Student: A phenylalanine sits on one of the target's helices, among the residues this nanobody faces. What are the two proteins?

Tutor: The target is an archaeal ArnR1-like winged helix-turn-helix domain-containing protein. Every structure and binding effect here, however plausible, is computed rather than measured.

Student: I have the target as: MLMSKMGEATDRILESLNEFENLTLKEVMKKVPLANKEVLDFMETSGLIEQKEGKARITELGVELLKVEH

And the starting nanobody, numbered sequentially, as: QVQLVETGGGLVQAGGSLRLSCVASGGSFSIPLAGWFRQAPGKERDFVAGIAWSRDFTYYQDSVKGRFTISRDNAKNTVYLQMNSLKPEDTAVYYCKALITTADNPDTVNGVWGRGTLVTVSS

Modelled complex:
Amino acid sequence: MLMSKMGEATDRILESLNEFENLTLKEVMKKVPLANKEVLDFMETSGLIEQKEGKARITELGVELLKVEH
Amino acid sequence: QVQLVETGGGLVQAGGSLRLSCVASGGSFSIPLAGWFRQAPGKERDFVAGIAWSRDFTYYQDSVKGRFTISRDNAKNTVYLQMNSLKPEDTAVYYCKALITTADNPDTVNGVWGRGTLVTVSS
Repeated sequence: MLMSKMGEATDRILESLNEFENLTLKEVMKKVPLANKEVLDFMETSGLIEQKEGKARITELGVELLKVEH
Repeated sequence: QVQLVETGGGLVQAGGSLRLSCVASGGSFSIPLAGWFRQAPGKERDFVAGIAWSRDFTYYQDSVKGRFTISRDNAKNTVYLQMNSLKPEDTAVYYCKALITTADNPDTVNGVWGRGTLVTVSS
């Protein structure tokens, strides 16, 4: 099965937030160029991240996602 | 242009089941993240269930855990929501949303919403 480069964007966002804990959108976009406000907002409404005072962090659910092999 | 179309809504009695489908079409694309949302009359649109493409990982709002199952069929570009043990409070318009990346513009990720399908659960 061919994995899409786009499927990796959400993983890379979570990996970055798992490593650095609290990042602004600009900091996330520097590490993951496909990231944008719409992507982070979707991940937040889905419970994978939280956004507070302009910074994003990974949730327990997001960490559990990273533990699953693909 | 990618479009999402939901089907499978309808009227069902409490305790019943429905299966919603969300078909994505419109060119060459991939879907890194998809989910189901719902909006009850007079309320805001709330998250129900999500699926992360790369890891086939599913997750749910607490109120539907154990009753709803999200799944996908890659060959059909379709996301499903199996809804069991339905309650009147599940009554809502159900929307599919997906993050989409097209082959023509691989450096951009956009959110696409379907138009919704009504689920009514009678007591």

Tutor: Then that phenylalanine is the target's F42. Each variant is compared with the template, the best design so far. Substitutions are always in the binder, and the residues they contact are the target's.

Student: First come T108D and N110Y in CDR3, where T108 grazes L34 and N110 grazes E38. Would they be expected to raise or lower binding?

Tutor: Most likely neither, so the template stays. D108 finds no steady partner and Y110 still only grazes E38, so both positions seem peripheral in this pose.

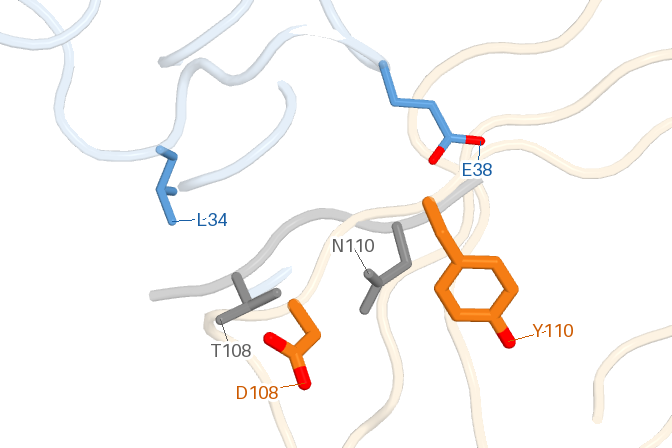
N110Y and T108D near the target's L34 and E38, with old side chains gray, new ones orange and target residues blue. In every panel, a dashed line is a polar contact in that particular model; only those that persist from model to model count as bonds in the text.

Student: In CDR2, S54 touches G7 and hydrogen-bonds to D11, while F57 lies against L61, E64, L65 and V68. In CDR3, L99 touches V39 and F42. With S54Q, F57L and L99I, would predicted binding remain the same?

Tutor: No, it would decrease. The variant has no reliable pose, so contacts cannot tell us which substitution is responsible.

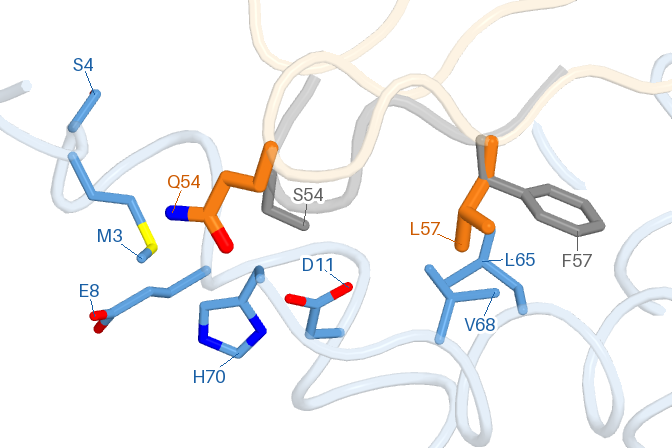
S54Q and F57L laid onto the template's pose, near the target's D11, L65 and V68.

Student: From those same contacts, sort S54N with L99I: stronger binder, weaker binder or no change?

Tutor: Stronger, by prediction, and it becomes the template. N54 keeps the D11 hydrogen bond, adds one to G7's backbone and touches M3. I99 meets M6, E38 and F42. Elsewhere, the binder's Y59 hydrogen-bonds to S46 and its D107 pairs with K5. Asparagine's amide may bridge more polar groups than serine can, but neither substitution is isolated.

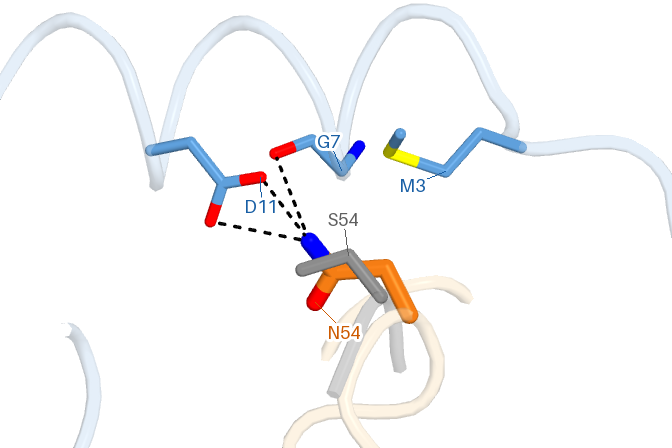
S54N beside the target's M3, G7 and D11.

Student: In CDR3, D107 now has that salt bridge to K5, and G111 brushes E38. True or false: D107E with G111T would outperform the template.

Tutor: False, it is predicted to underperform badly, and no dependable pose emerges. Glutamate keeps the charge, so perhaps branched threonine crowds the target, though that is a guess.

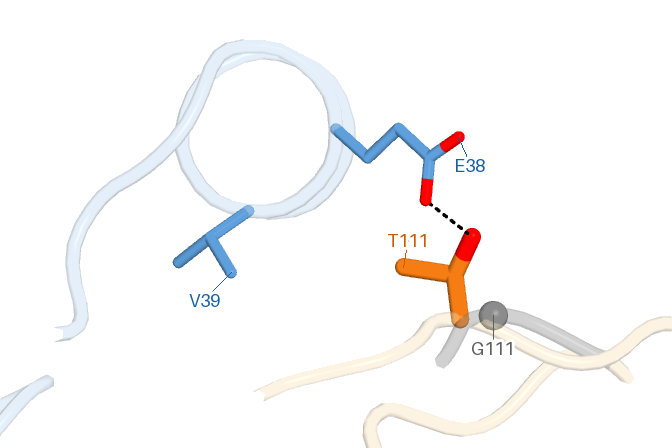
G111T beside the target's E38 and V39.

Student: L33 in CDR1 rests on F42, and F57 covers its patch around L65. Classify binding with L33R and F57W as increased, decreased or unchanged.

Tutor: Sharply decreased in the prediction, with no trustworthy placement. A charge against F42 could be costly, and so could a bulkier ring at 57.

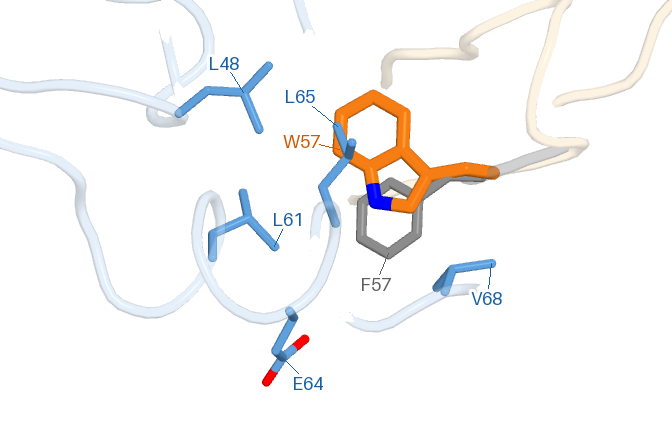
F57W laid onto the template's pose, among the target's L48, L61, E64, L65 and V68.

Student: A52 in CDR2 skims L65, and I99 contacts M6, E38 and F42. Would A52S with I99L be worth keeping?

Tutor: No, predicted binding declines steeply. S52 still skims L65, L99 returns to V39 and F42, and Y59 loses its bond to S46. Isoleucine may fit better at 99, or a hydroxyl may be unwelcome beside nonpolar L65.

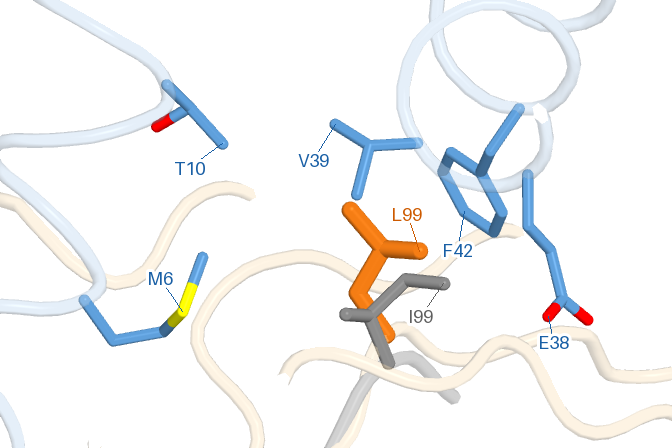
I99L near the target's M6, E38, V39 and F42.

Student: P32 in CDR1 leans on M6. Would P32D be expected to raise or lower binding?

Tutor: Raise it greatly, most likely, and this is the new template. D32 nestles against G7 and A9 and hydrogen-bonds to T10 and the backbone of A9 and T10. A target helix begins here, and its free backbone NH groups suit a carboxylate. Aspartate probably caps that helix, which proline cannot do.

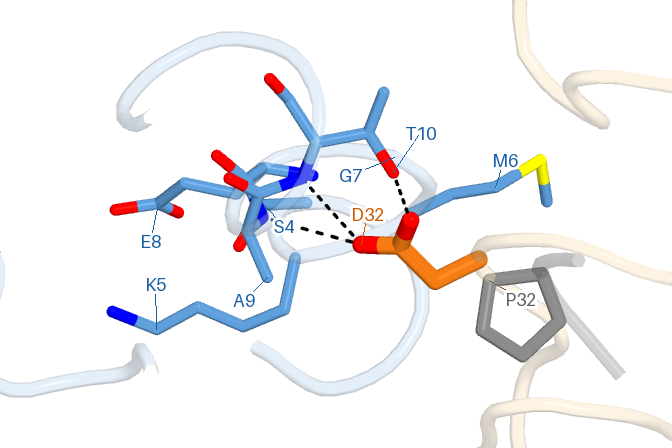
P32D beside the target's G7, E8, A9 and T10.

Student: A34 in CDR1 is just within reach of F42. In CDR3, T101 has no steady contact and G111 brushes E38. With A34Q, T101V and G111A, would predicted binding remain the same?

Tutor: No, it would increase, and all three enter the template. V101 packs against L34 and A111 against E38, while Q34 stays marginal. The binder's T108 and V109 gain hydrogen bonds to L34's backbone, and N54 gains one to H70, though K97 loses a salt bridge to E38. Added nonpolar surface may settle CDR3, but the credit cannot be divided.

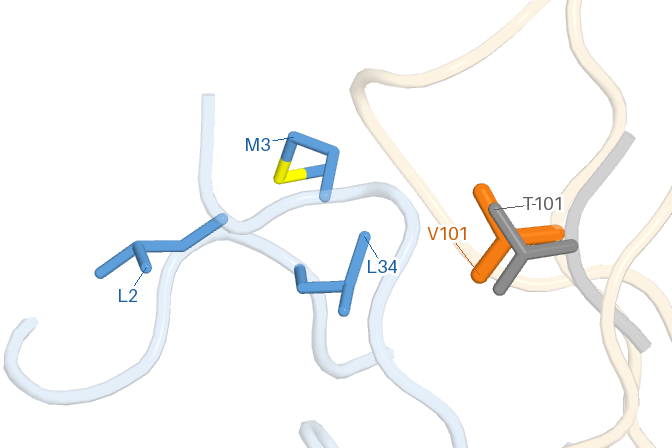
T101V near the target's L2, M3 and L34.

Student: F57 still spans L61, E64, L65 and V68. Does F57M alone give a stronger binder, a weaker one or no change?

Tutor: A much weaker one, as modelled. M57 keeps the other contacts but loses L61, and N54's bond to H70 goes. A flexible chain probably covers this largely nonpolar patch less well than a flat ring.

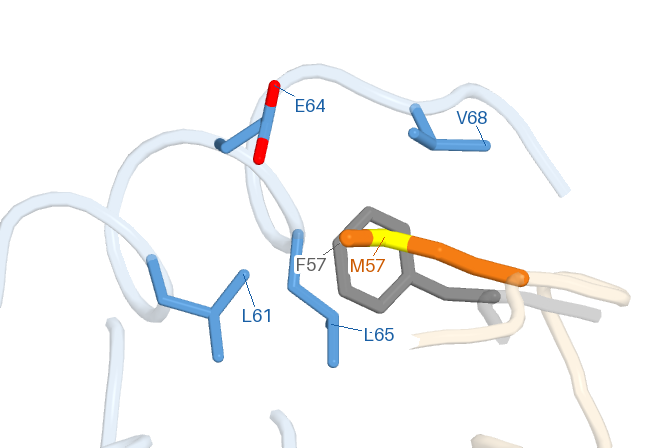
F57M against the target's L61, E64, L65 and V68.

Student: L33 touches F42 and L48. N54 touches M6 and G7 and hydrogen-bonds to D11 and H70. True or false: L33F with N54S would outperform the template.

Tutor: False, it is expected to fall far short. F33 retains leucine's partners, but S54 keeps only the D11 bond. Serine may be too short, or the ring may nudge the binder aside, since Y59 and T108 also lose hydrogen bonds.

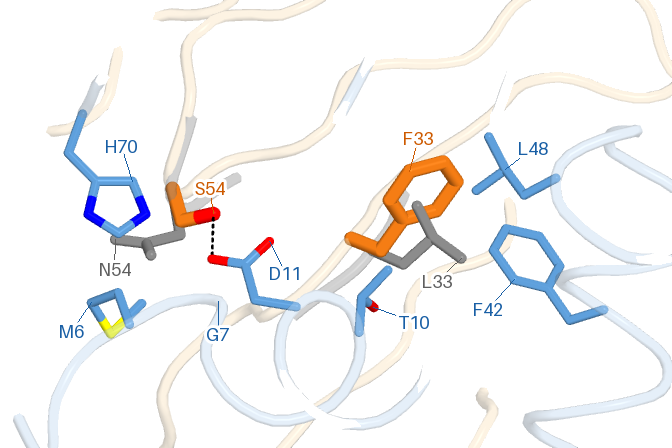
N54S and L33F near the target's D11, F42, L48 and H70.

Student: A52 now rests on L65. V109 in CDR3 packs against L34 and V39, and its backbone hydrogen-bonds to L34 and N36. How would you classify the effect of A52M with V109Q?

Tutor: Predicted binding is decreased. M52 adds contact with T10, and Q109 reaches A9 but gives up L34. D32 loses its packing on A9 and T10, so the longer side chains may disturb the helix cap.

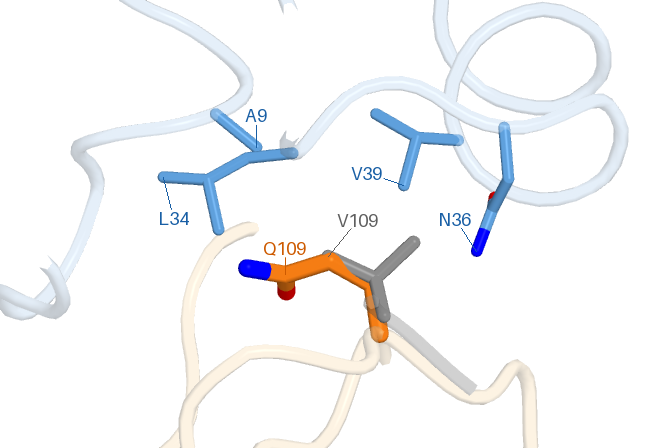
V109Q near the target's A9, L34, N36 and V39.

Student: Back to F57 on L61, E64, L65 and V68. Would F57V be worth keeping?

Tutor: No, computed binding drops heavily. V57 touches only L65 and V68, and Y59's bond to S46 disappears. Being hydrophobic seems insufficient here without the ring's breadth.

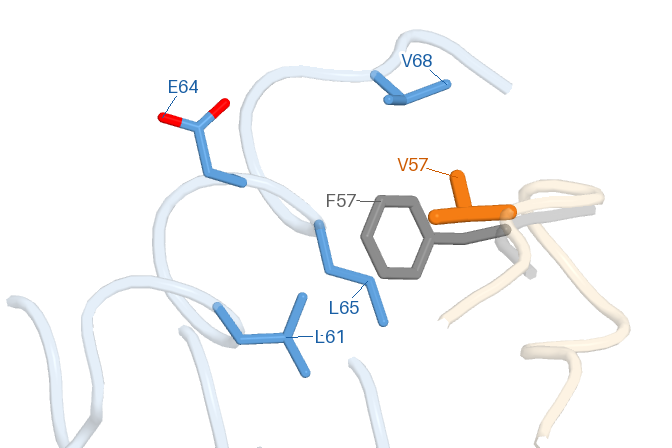
F57V facing the target's L61, E64, L65 and V68.

Student: With F57 on that patch and V109 on L34, N36 and V39, would F57I plus V109L be expected to raise or lower binding?

Tutor: Lower it greatly, most likely. No pose is convincing enough to read. Losing the ring could suffice, judging by the single substitutions at 57, so leucine's effect at 109 is unresolved.

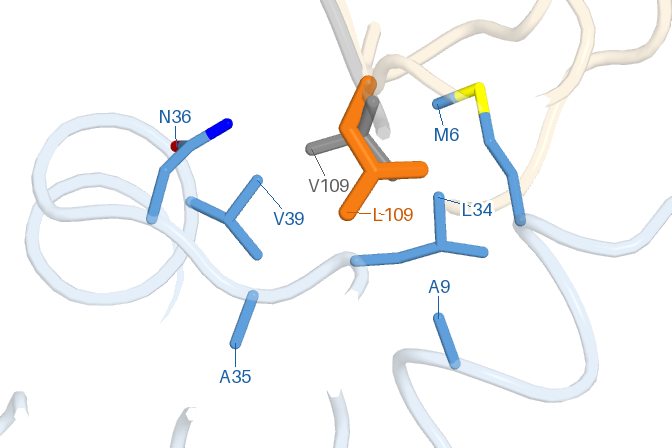
V109L near the target's L34, N36 and V39.

Student: D32 hydrogen-bonds to T10 and the backbone from E8 to T10, while Q34 grazes F42. With D32M and Q34A, would predicted binding remain the same?

Tutor: No, it would decrease sharply. M32 merely skims the start of the helix, and A34 is as marginal as glutamine. The lost cap is the likelier cause, although the substitutions come together.

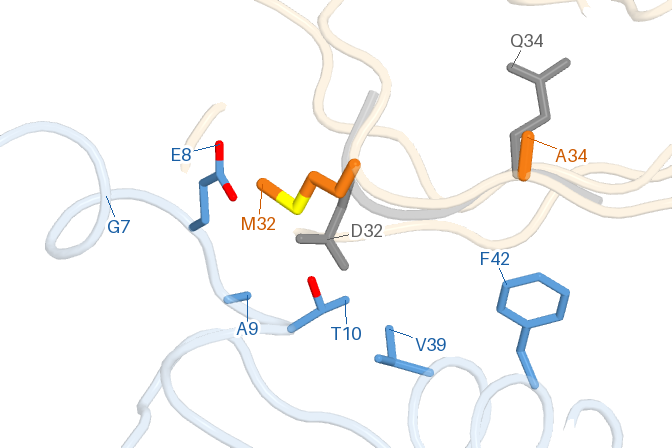
D32M and Q34A near the target's G7 through T10 and F42.

Student: L33 sits on F42 and L48, and T108 hydrogen-bonds to N36 and L34's backbone. Is L33R with T108D stronger, weaker or no different?

Tutor: Far weaker in the prediction, with no credible pose. Both variants carrying R33 fare this way, suggesting that its nonpolar surroundings resist charge. However, T108 now has bonds to lose, so aspartate's earlier showing does not clear it.

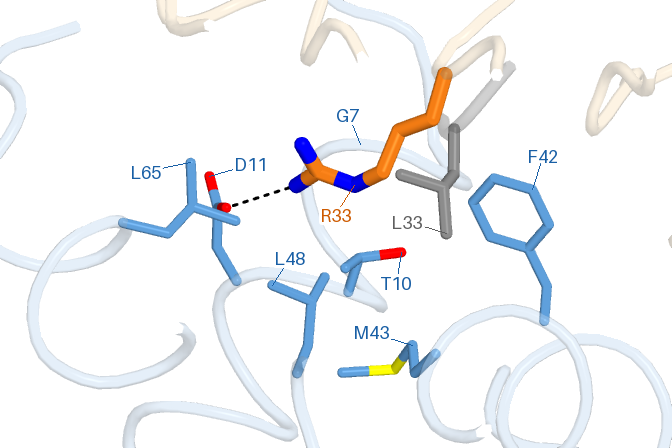
L33R near the target's F42, M43, L48 and L65.

Student: R55 in CDR2 forms salt bridges with D11 and E15, hydrogen-bonds to the backbone of L66 and V68, and touches L65 and H70. K97 in CDR3 lies on F42, and D107 brushes P33 and L34. True or false: R55Q, K97I and D107W together would outperform the template.

Tutor: False, they are predicted to trail it by far. Q55 has no stable contact, and N54 loses its bond to D11. I97 stays on F42, and W107 reaches M1. Shorter, neutral glutamine cannot replace arginine's charge pairing, which probably explains much of the loss, though it is not isolated.

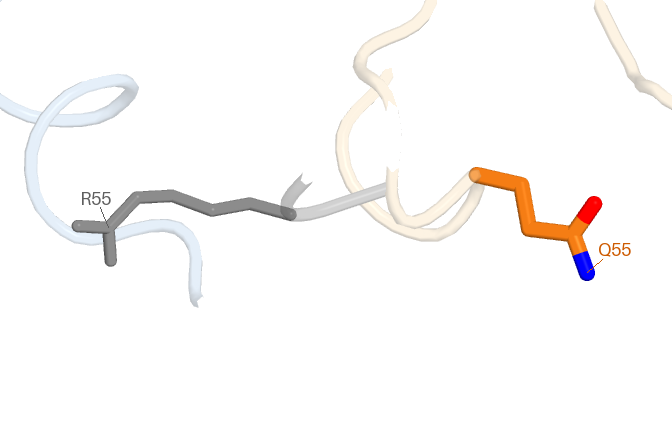
R55Q, with the old binder laid onto the new pose and no target residue close enough to draw.

Student: D32 packs on G7, A9 and T10 and holds its hydrogen bonds there. How would you classify the effect of D32F alone?

Tutor: Modelled binding is greatly decreased. F32 lies against L2, M3 and M6 instead, and those hydrogen bonds vanish. Nonpolar packing apparently cannot compensate for the cap.

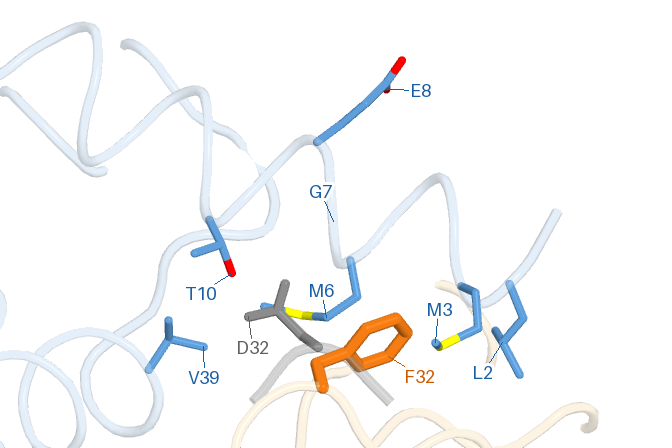
D32F near the target's L2, M3, M6, G7 and T10.

Student: Which design is best overall?

Tutor: The one carrying P32D, A34Q, S54N, L99I, T101V and G111A. It has a confidently modelled interface and is predicted to bind far better than the start.

Its sequence is: QVQLVETGGGLVQAGGSLRLSCVASGGSFSIDLQGWFRQAPGKERDFVAGIAWNRDFTYYQDSVKGRFTISRDNAKNTVYLQMNSLKPEDTAVYYCKAIIVTADNPDTVNAVWGRGTLVTVSS

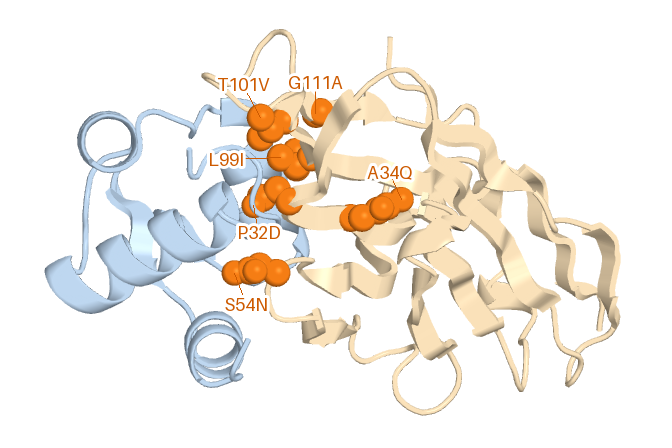
The final complex, with the target pale blue, the binder pale orange and side chains that differ from the start as orange spheres.

Student: What does this target want from a binder?

Tutor: The predictions most clearly favor aspartate at binder position 32, capping the helix at the target's E8 to T10, and phenylalanine at 57, covering L61, E64, L65 and V68. Single substitutions support both.

Combined substitutions suggest the rest. The acidic D11 and E15 suit arginine at 55, with asparagine at 54 bonding to D11 and H70. F42 suits leucine at 33 and isoleucine at 99. The stretch from L34 to V39 suits compact side chains: valine at 101 and 109, threonine at 108 and alanine at 111. The binder's Y59, never varied, bonds to S46.

The predictions disfavor nonpolar residues at 32 and aliphatic ones at 57. Less certainly, they argue against charge at 33, a neutral residue at 55 and anything larger than alanine at 52.